# A minibinder on the helix and strands of a HicB-like antitoxin

The surface covered by the binder consisted of a helix, neighbouring β-strands and their loops, where exposed hydrophobic side chains lay among acidic ones. It belonged to a HicB-like antitoxin domain-containing protein from Gammaproteobacteria. The 79-residue minibinder met it with its second helix (helix 2) and its third (helix 3). All structures and binding effects described here were computed, and would need confirming by experiment.

Target sequence: MSIQYKALITLEEDGRFFVQFPTINEAFTEGQSFKEALFNAQEVLDLSLEGRLEDGLEIPAPDQAKSVENEYFITPAASIQSALLIHFNRGKQSLIELANILEVPAQEIESPKHDMTLIRLEKIARMMGKKLMVDFA

Starting binder: MEKKFRKLLWKLKRSDRKAHIYIQYKFGKLYRKFGWDYEDLKELLTLFRKGNIEEFLELFNEIAEEKGIDYEIVFKEIF

Co-folded model of the target and the binder:
Amino acid sequence: MSIQYKALITLEEDGRFFVQFPTINEAFTEGQSFKEALFNAQEVLDLSLEGRLEDGLEIPAPDQAKSVENEYFITPAASIQSALLIHFNRGKQSLIELANILEVPAQEIESPKHDMTLIRLEKIARMMGKKLMVDFA
Amino acid sequence: MEKKFRKLLWKLKRSDRKAHIYIQYKFGKLYRKFGWDYEDLKELLTLFRKGNIEEFLELFNEIAEEKGIDYEIVFKEIF
């Protein structure tokens, strides 16, 4: 499962690149260049995903298929990716059960603000019946 | 409340890029929560980025009045 979301990036008449995420409607930003817009897109995506996790709001499934012109896959920061991998793979499993076994507060399990070691993430994956795979893209 | 909001906007406008993105995210939450027009949000972001704080406040107040939304609730949600 690749943790990524489509950003729609369009050049506006005033010369700015406007960024919006079709599935994450609070996540929008802009840039004075395409490169700046891509960079800002990741930052606003991180803020939106973190805020949704903190507030217990719905997290849309990651985007997989590239579809149209002006759409770009944006990958959130590694801490957000880790939190979302746990979120999507645990399904309806209790965070409390995971937290008890790991001896940490339940709110830290899906929190991107808390450091997560690879050893701990691997243990969480096994508890969910999953295998942790690590890669550089 | 408006005077406090104005001072905060001036402070944030002079801040770094991350502060600007954080403010944009807060306005995105207004879009999500209150159903603001996307084109209005684009204009607000333009006014904020260019430092047109007075015009920003005029548009912000106009949108809030049009939507029948309590200005103080909107302010608390952002800040």

Every mutation was made in the binder. Each variant was built on the running best, initially the starting design, and compared with it.

## 1. R17→K

R17→K, in helix 2, was predicted to be neutral and was not kept. Arginine had lain against target F39, hydrogen-bonded to N40 and formed a salt bridge with E43. Lysine gave these up for a salt bridge with target E36, which suggested that a positive charge here could use either acidic neighbour.

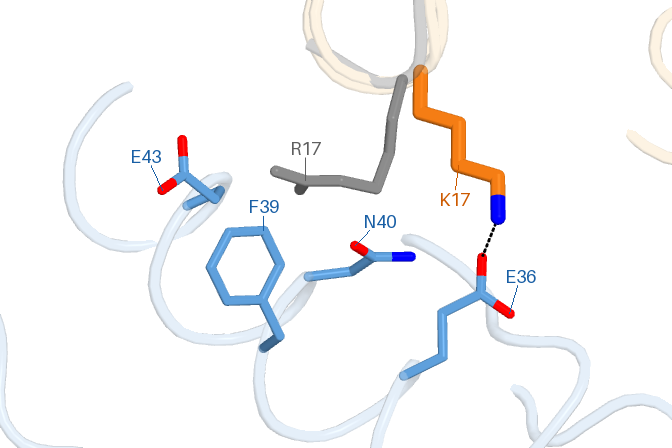
R17→K near target E36, F39, N40 and E43, with the old side chain gray, the new one orange and target residues blue. In every panel, a dashed line is a polar contact in that particular model; the discussion ignores those that don't recur across predictions.

## 2. Y22→L and L45→M

Together, Y22→L and L45→M left predicted binding about the same, so the starting design stayed. In helix 2, leucine touched target L47 as tyrosine had. In helix 3, methionine reached beyond target F28 to F18, T29 and E30, while binder K42 lost its hydrogen bond to the backbone of target R16. Wider contact brought no net gain.

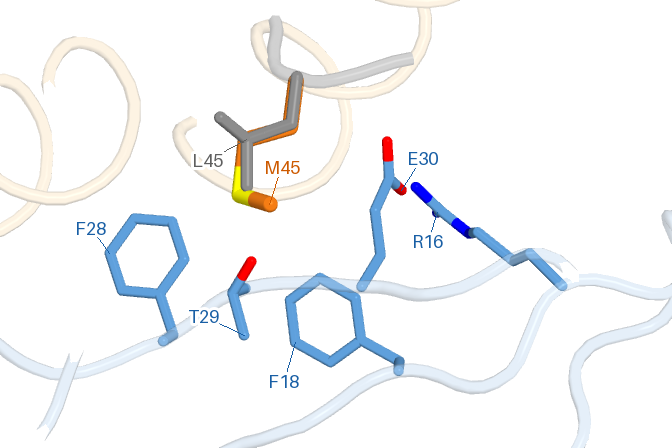
L45→M with target R16, F18, F28, T29 and E30.

## 3. Y25→F and Y38→E

The variant carrying Y25→F and Y38→E scored level with the running best in the model and was set aside. Phenylalanine in helix 2 retained contact with target E26, L47 and S48 and added V44, so the tyrosine hydroxyl appeared dispensable. Glutamate in helix 3 traded packing against target Q20 and F28 for a hydrogen bond to Q20.

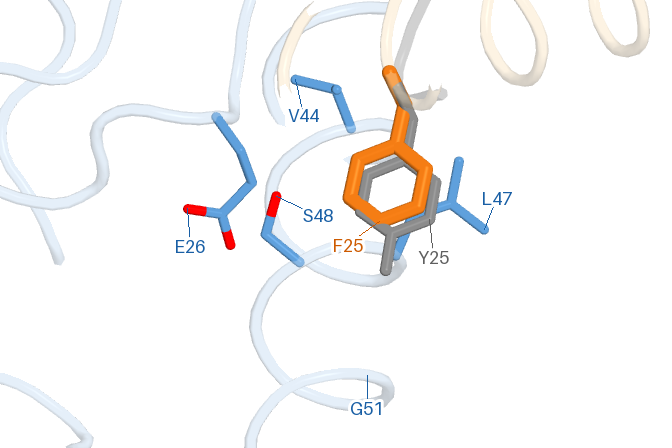
Y25→F with target E26, V44, L47, S48 and G51.

## 4. I21→A

With I21→A, the binder was predicted to bind worse, and isoleucine was retained. From helix 2 it had rested against N40, E43 and V44 on the target helix, whereas alanine reached only E43. A lone methyl group probably left this space underfilled.

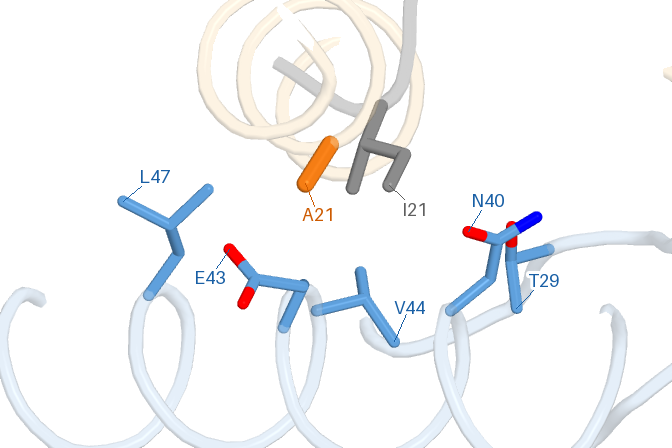
I21→A with target T29, N40, E43, V44 and L47.

## 5. Q24→H

Q24→H came out ahead in the prediction and became the running best. Like glutamine, histidine reached from helix 2 to lie against target T29 and hydrogen-bond to it. Elsewhere, binder R17 lost its hydrogen bond to target N40, and binder Y22 left target L47. The contacts did not explain the gain, although a ring may present the same polar bond with less flexibility.

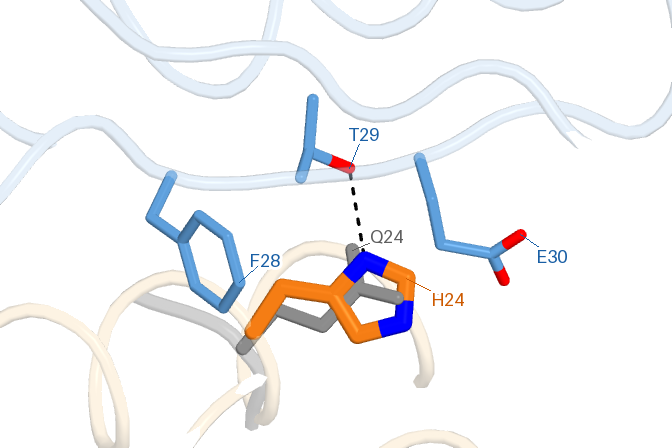
Q24→H with target F28, T29 and E30.

## 6. I21→V and R32→Q

Combining I21→V and R32→Q made the design more likely to bind, by the model, and both were carried forward. Valine preserved contact with target N40, E43 and V44. Farther along helix 2, arginine had formed a salt bridge with target E26 but lay near the positive target R52. Glutamine hydrogen-bonded to E26 instead, plausibly relieving repulsion. Binder R17 also regained bonds to target N40 and E43. Neither mutation could be credited alone.

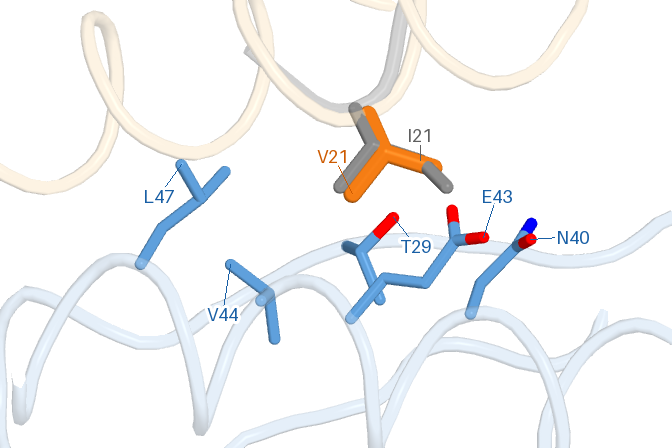
I21→V with target T29, N40, E43, V44 and L47.

## 7. Y25→M, F27→M and K42→L

Y25→M, F27→M and K42→L together were predicted to bind far worse and were discarded. M25 kept target E26 but lost L47 and S48, while M27, also in helix 2, still touched target F28. In helix 3, L42 exchanged the salt bridge with target E12 for added contact with F28 and T29. The binder shifted, pulling its R17 from target F39, N40 and E43. Losing the ring at 25 may have contributed, but the effects were inseparable.

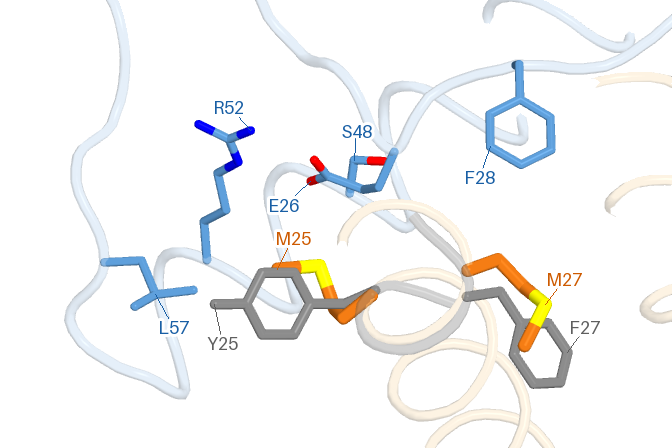
Y25→M and F27→M with target E26, F28, S48, R52 and L57, the old binder overlaid on the new pose.

## 8. R17→M, K29→Y and Y31→H

The combination of R17→M, K29→Y and Y31→H, all in helix 2, came out behind in the prediction and was dropped. Y29 and H31 kept their predecessors' contacts with target E26 and N25, respectively. Methionine still touched target E36 and N40, but lost F39, the hydrogen bond to N40 and the salt bridge with E43. Removing a positive charge beside acidic residues was a plausible cause, though it was not isolated.

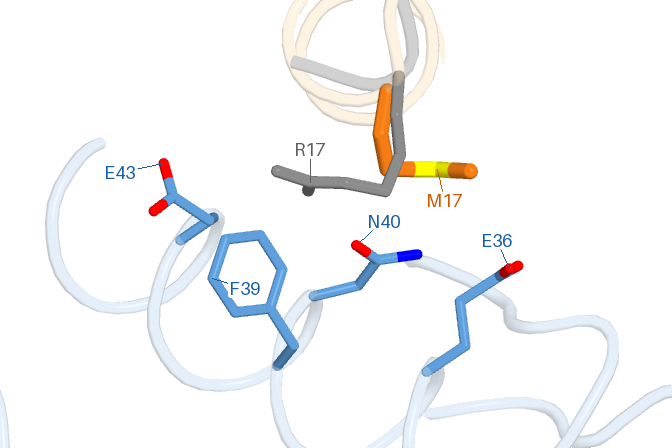
R17→M with target E36, F39, N40 and E43.

## 9. V21→T

V21→T was predicted to be deleterious, so valine stayed. Threonine, similar in shape, kept target E43 and V44 and even hydrogen-bonded to E43, but lost contact with N40. The new bond may not have repaid the cost of stripping water from a hydroxyl where a methyl group had fitted.

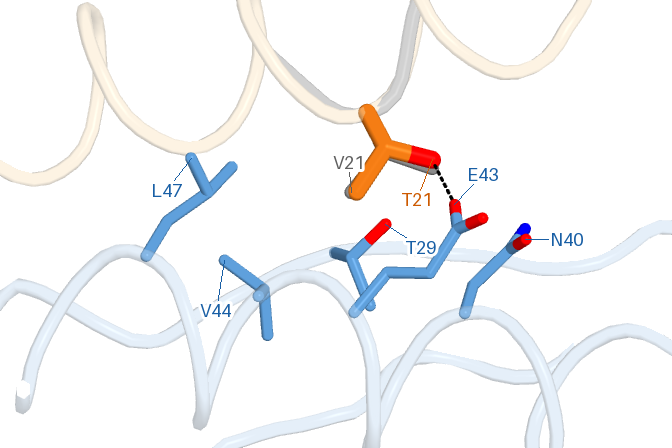
V21→T with target T29, N40, E43, V44 and L47.

## 10. F27→I

The model placed F27→I above the running best, which it replaced. Both side chains reached from helix 2 to target F28. The only new interaction put binder K42 near the like charge of target R16, so the contacts offered no explanation for the improvement.

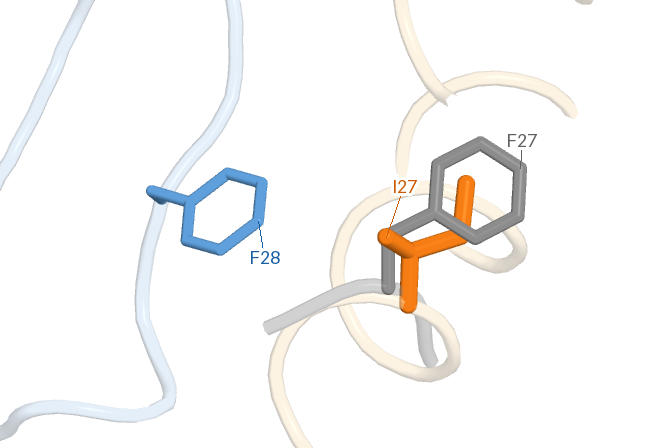
F27→I with target F28.

## 11. K29→R

Predicted binding was essentially unchanged by K29→R, and lysine remained. Arginine kept the contact with target E26 and added a salt bridge to D55. An ion pair exposed to water often contributes little, which may have been the case here.

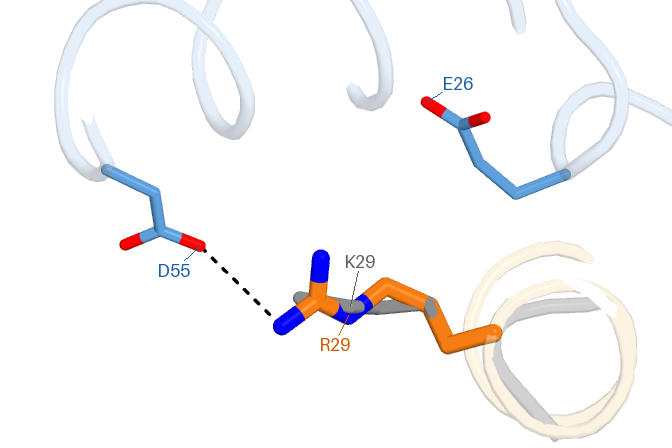
K29→R with target E26 and D55.

## 12. H24→F and R49→W

With H24→F and R49→W, the design was much less likely to bind, by the model, and neither was kept. Phenylalanine lay against target T29 and E30 but could not repeat histidine's hydrogen bond to T29. In helix 3, tryptophan touched target E30 and Q32, giving up arginine's salt bridges with D14 and E30. Hydrophobic bulk seemed a poor substitute for these polar interactions, though each mutation's share was unknown.

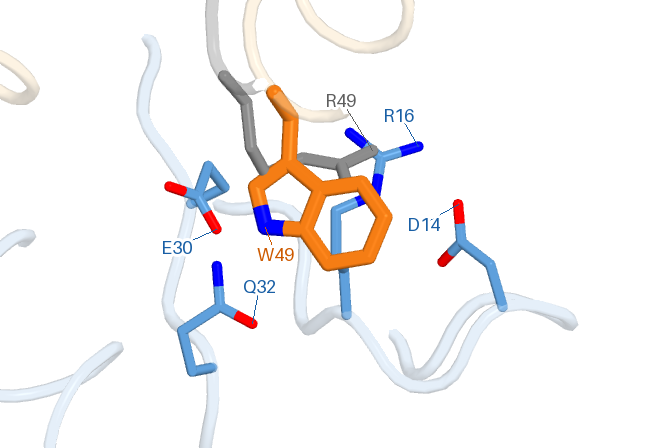
R49→W with target D14, R16, E30 and Q32.

## 13. Y38→F

Y38→F was neutral in the prediction and was not adopted. Tyrosine had touched target F28 and hydrogen-bonded to the backbone of N25. Phenylalanine lacked that bond but lay against target F18, Q20 and F28. The hydroxyl again looked optional.

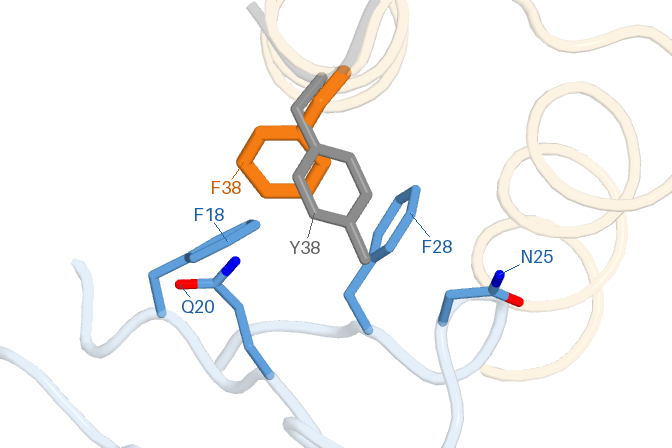
Y38→F with target F18, Q20, N25 and F28.

## 14. Y31→N, L41→I and L45→I

The variant with Y31→N, L41→I and L45→I was predicted to bind better and became the running best. N31 still touched target N25, and I41, in helix 3, still met target F28. I45 moved from target F28 and E30 to F18, while binder R49 settled against target E30 and binder I27 left target F28. The hydrophobic side chains may have fitted the strands better, but these modest changes singled out no cause.

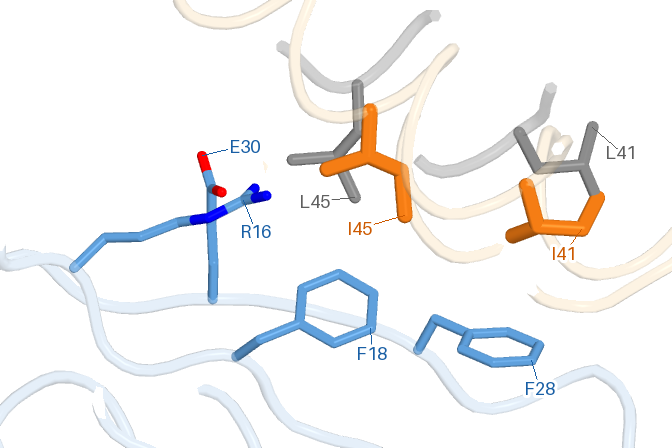
L45→I and L41→I with target R16, F18, F28 and E30.

## 15. K42→Y

K42→Y made no appreciable difference to predicted binding, and lysine was kept. Its salt bridge with target E12 gave way to hydrogen bonds from tyrosine to E12 and R16, with the ring lying against both and F18. Polar bonds and packing apparently could stand in for the charge.

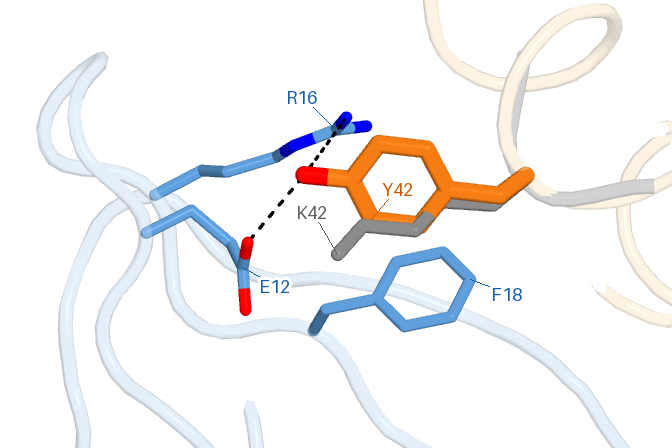
K42→Y with target E12, R16 and F18.

## 16. Y25→W

The model ranked Y25→W alongside the running best, which stayed in place. Tryptophan kept target L47 and S48, exchanged E26 for V44 and hydrogen-bonded to S48. This stretch of target helix seemed to accept any of the three aromatic side chains tried.

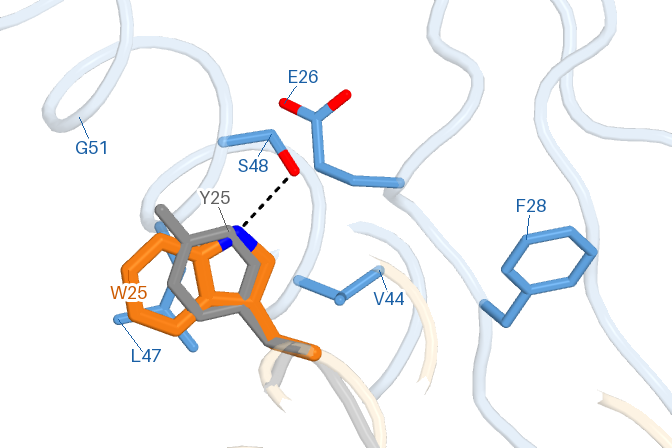
Y25→W with target E26, F28, V44, L47, S48 and G51.

## 17. V21→Q, H24→V and R49→K

V21→Q, H24→V and R49→K jointly scored below the running best in the prediction and were rejected. Glutamine left target N40, E43 and V44 to hydrogen-bond with T29, while V24 touched T29 without histidine's hydrogen bond. Lysine kept the salt bridge to target E30 but lost that to D14. Any of these losses could have mattered, and the first echoed the earlier results at position 21.

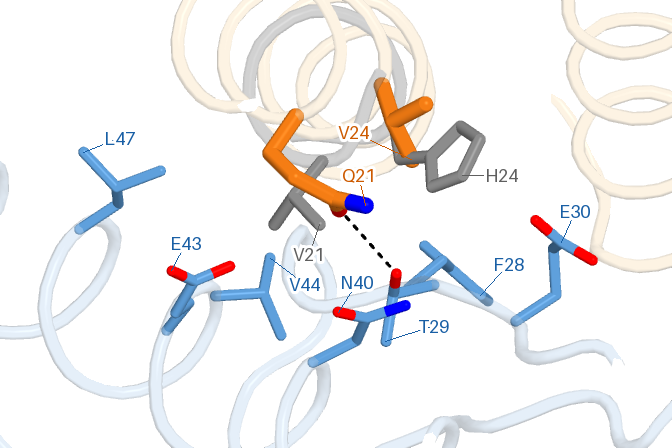
V21→Q and H24→V with target F28, T29, E30, N40, E43, V44 and L47.

## 18. R17→M and V21→Y

Paired, R17→M and V21→Y were predicted to be deleterious and were not carried forward. Methionine made no lasting target contact, forfeiting arginine's hydrogen bond and salt bridge. Tyrosine touched target N40 and E43 but met L47 in place of V44. The lost charge, an oversized ring or both may have been responsible.

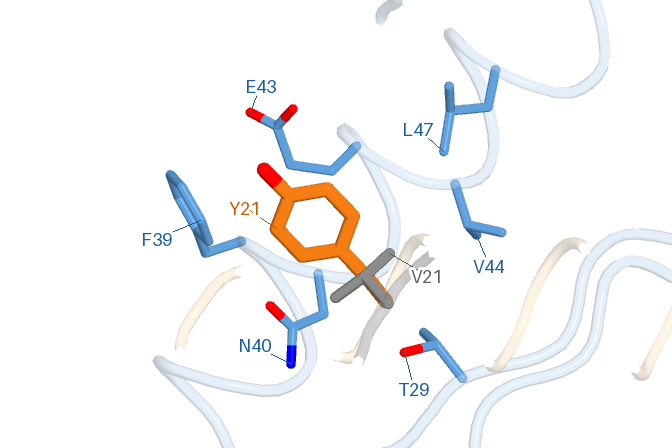
V21→Y with target T29, F39, N40, E43, V44 and L47.

## 19. H24→N, N31→H and Y38→V

H24→N, N31→H and Y38→V came out about even in the prediction, leaving the running best unchanged. Asparagine preserved the hydrogen bond to target T29, and H31 added target F28 to its contact with N25. Valine kept target F28 but lost F18 and Q20, and binder R49 lost its salt bridge with target D14. These changes were either minor or offset one another.

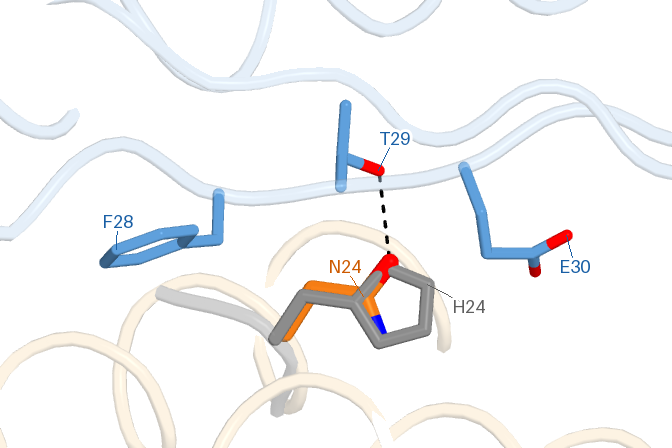
H24→N with target F28, T29 and E30.

## The final design

Variant 14 was the best overall, with a confidently modelled interface, and was predicted to bind far better than the starting design. It carried I21→V, Q24→H, F27→I, Y31→N, R32→Q, L41→I and L45→I.

Final binder: MEKKFRKLLWKLKRSDRKAHVYIHYKIGKLNQKFGWDYEDIKELITLFRKGNIEEFLELFNEIAEEKGIDYEIVFKEIF

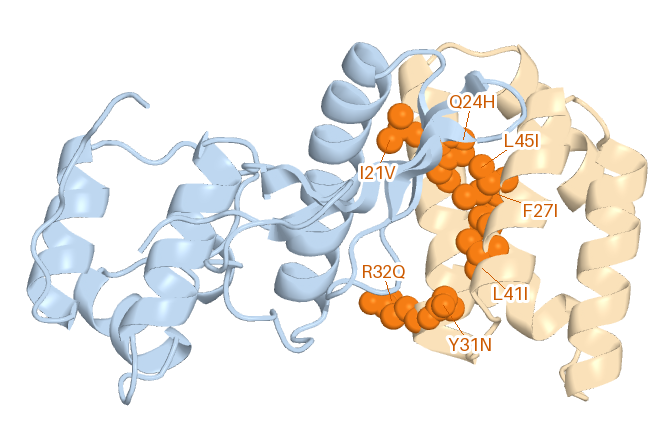
The final complex, with the target pale blue, the binder pale orange and side chains differing from the start as orange spheres.

## What the target wanted from a binder

Along the target helix, the predictions favored a positive side chain at binder position 17, near target E36 and E43, and a compact, branched hydrophobic one at 21, against target V44. Position 25, over target L47 and S48, accepted several aromatic rings. At 24 they favored histidine, hydrogen-bonded to target T29, and at 27 isoleucine over phenylalanine, for unclear reasons. Neutral glutamine at 32, near target E26 and R52, was part of a favored pair.

Across the strands, the favored design placed isoleucines at binder positions 41 and 45 against target F28 and F18. Lysine or tyrosine at 42 served target E12, and arginine at 49 paired with target E30. Binder positions 29 and 38 tolerated change without gain.

The predictions argued most directly against alanine or threonine at 21. Evidence from combined mutations also cautioned against glutamine or tyrosine there, removing the charge at 17 or 49, losing the hydrogen bond at 24, and giving up the ring at 25. An added hydrogen bond or salt bridge was not in itself enough to improve predicted binding.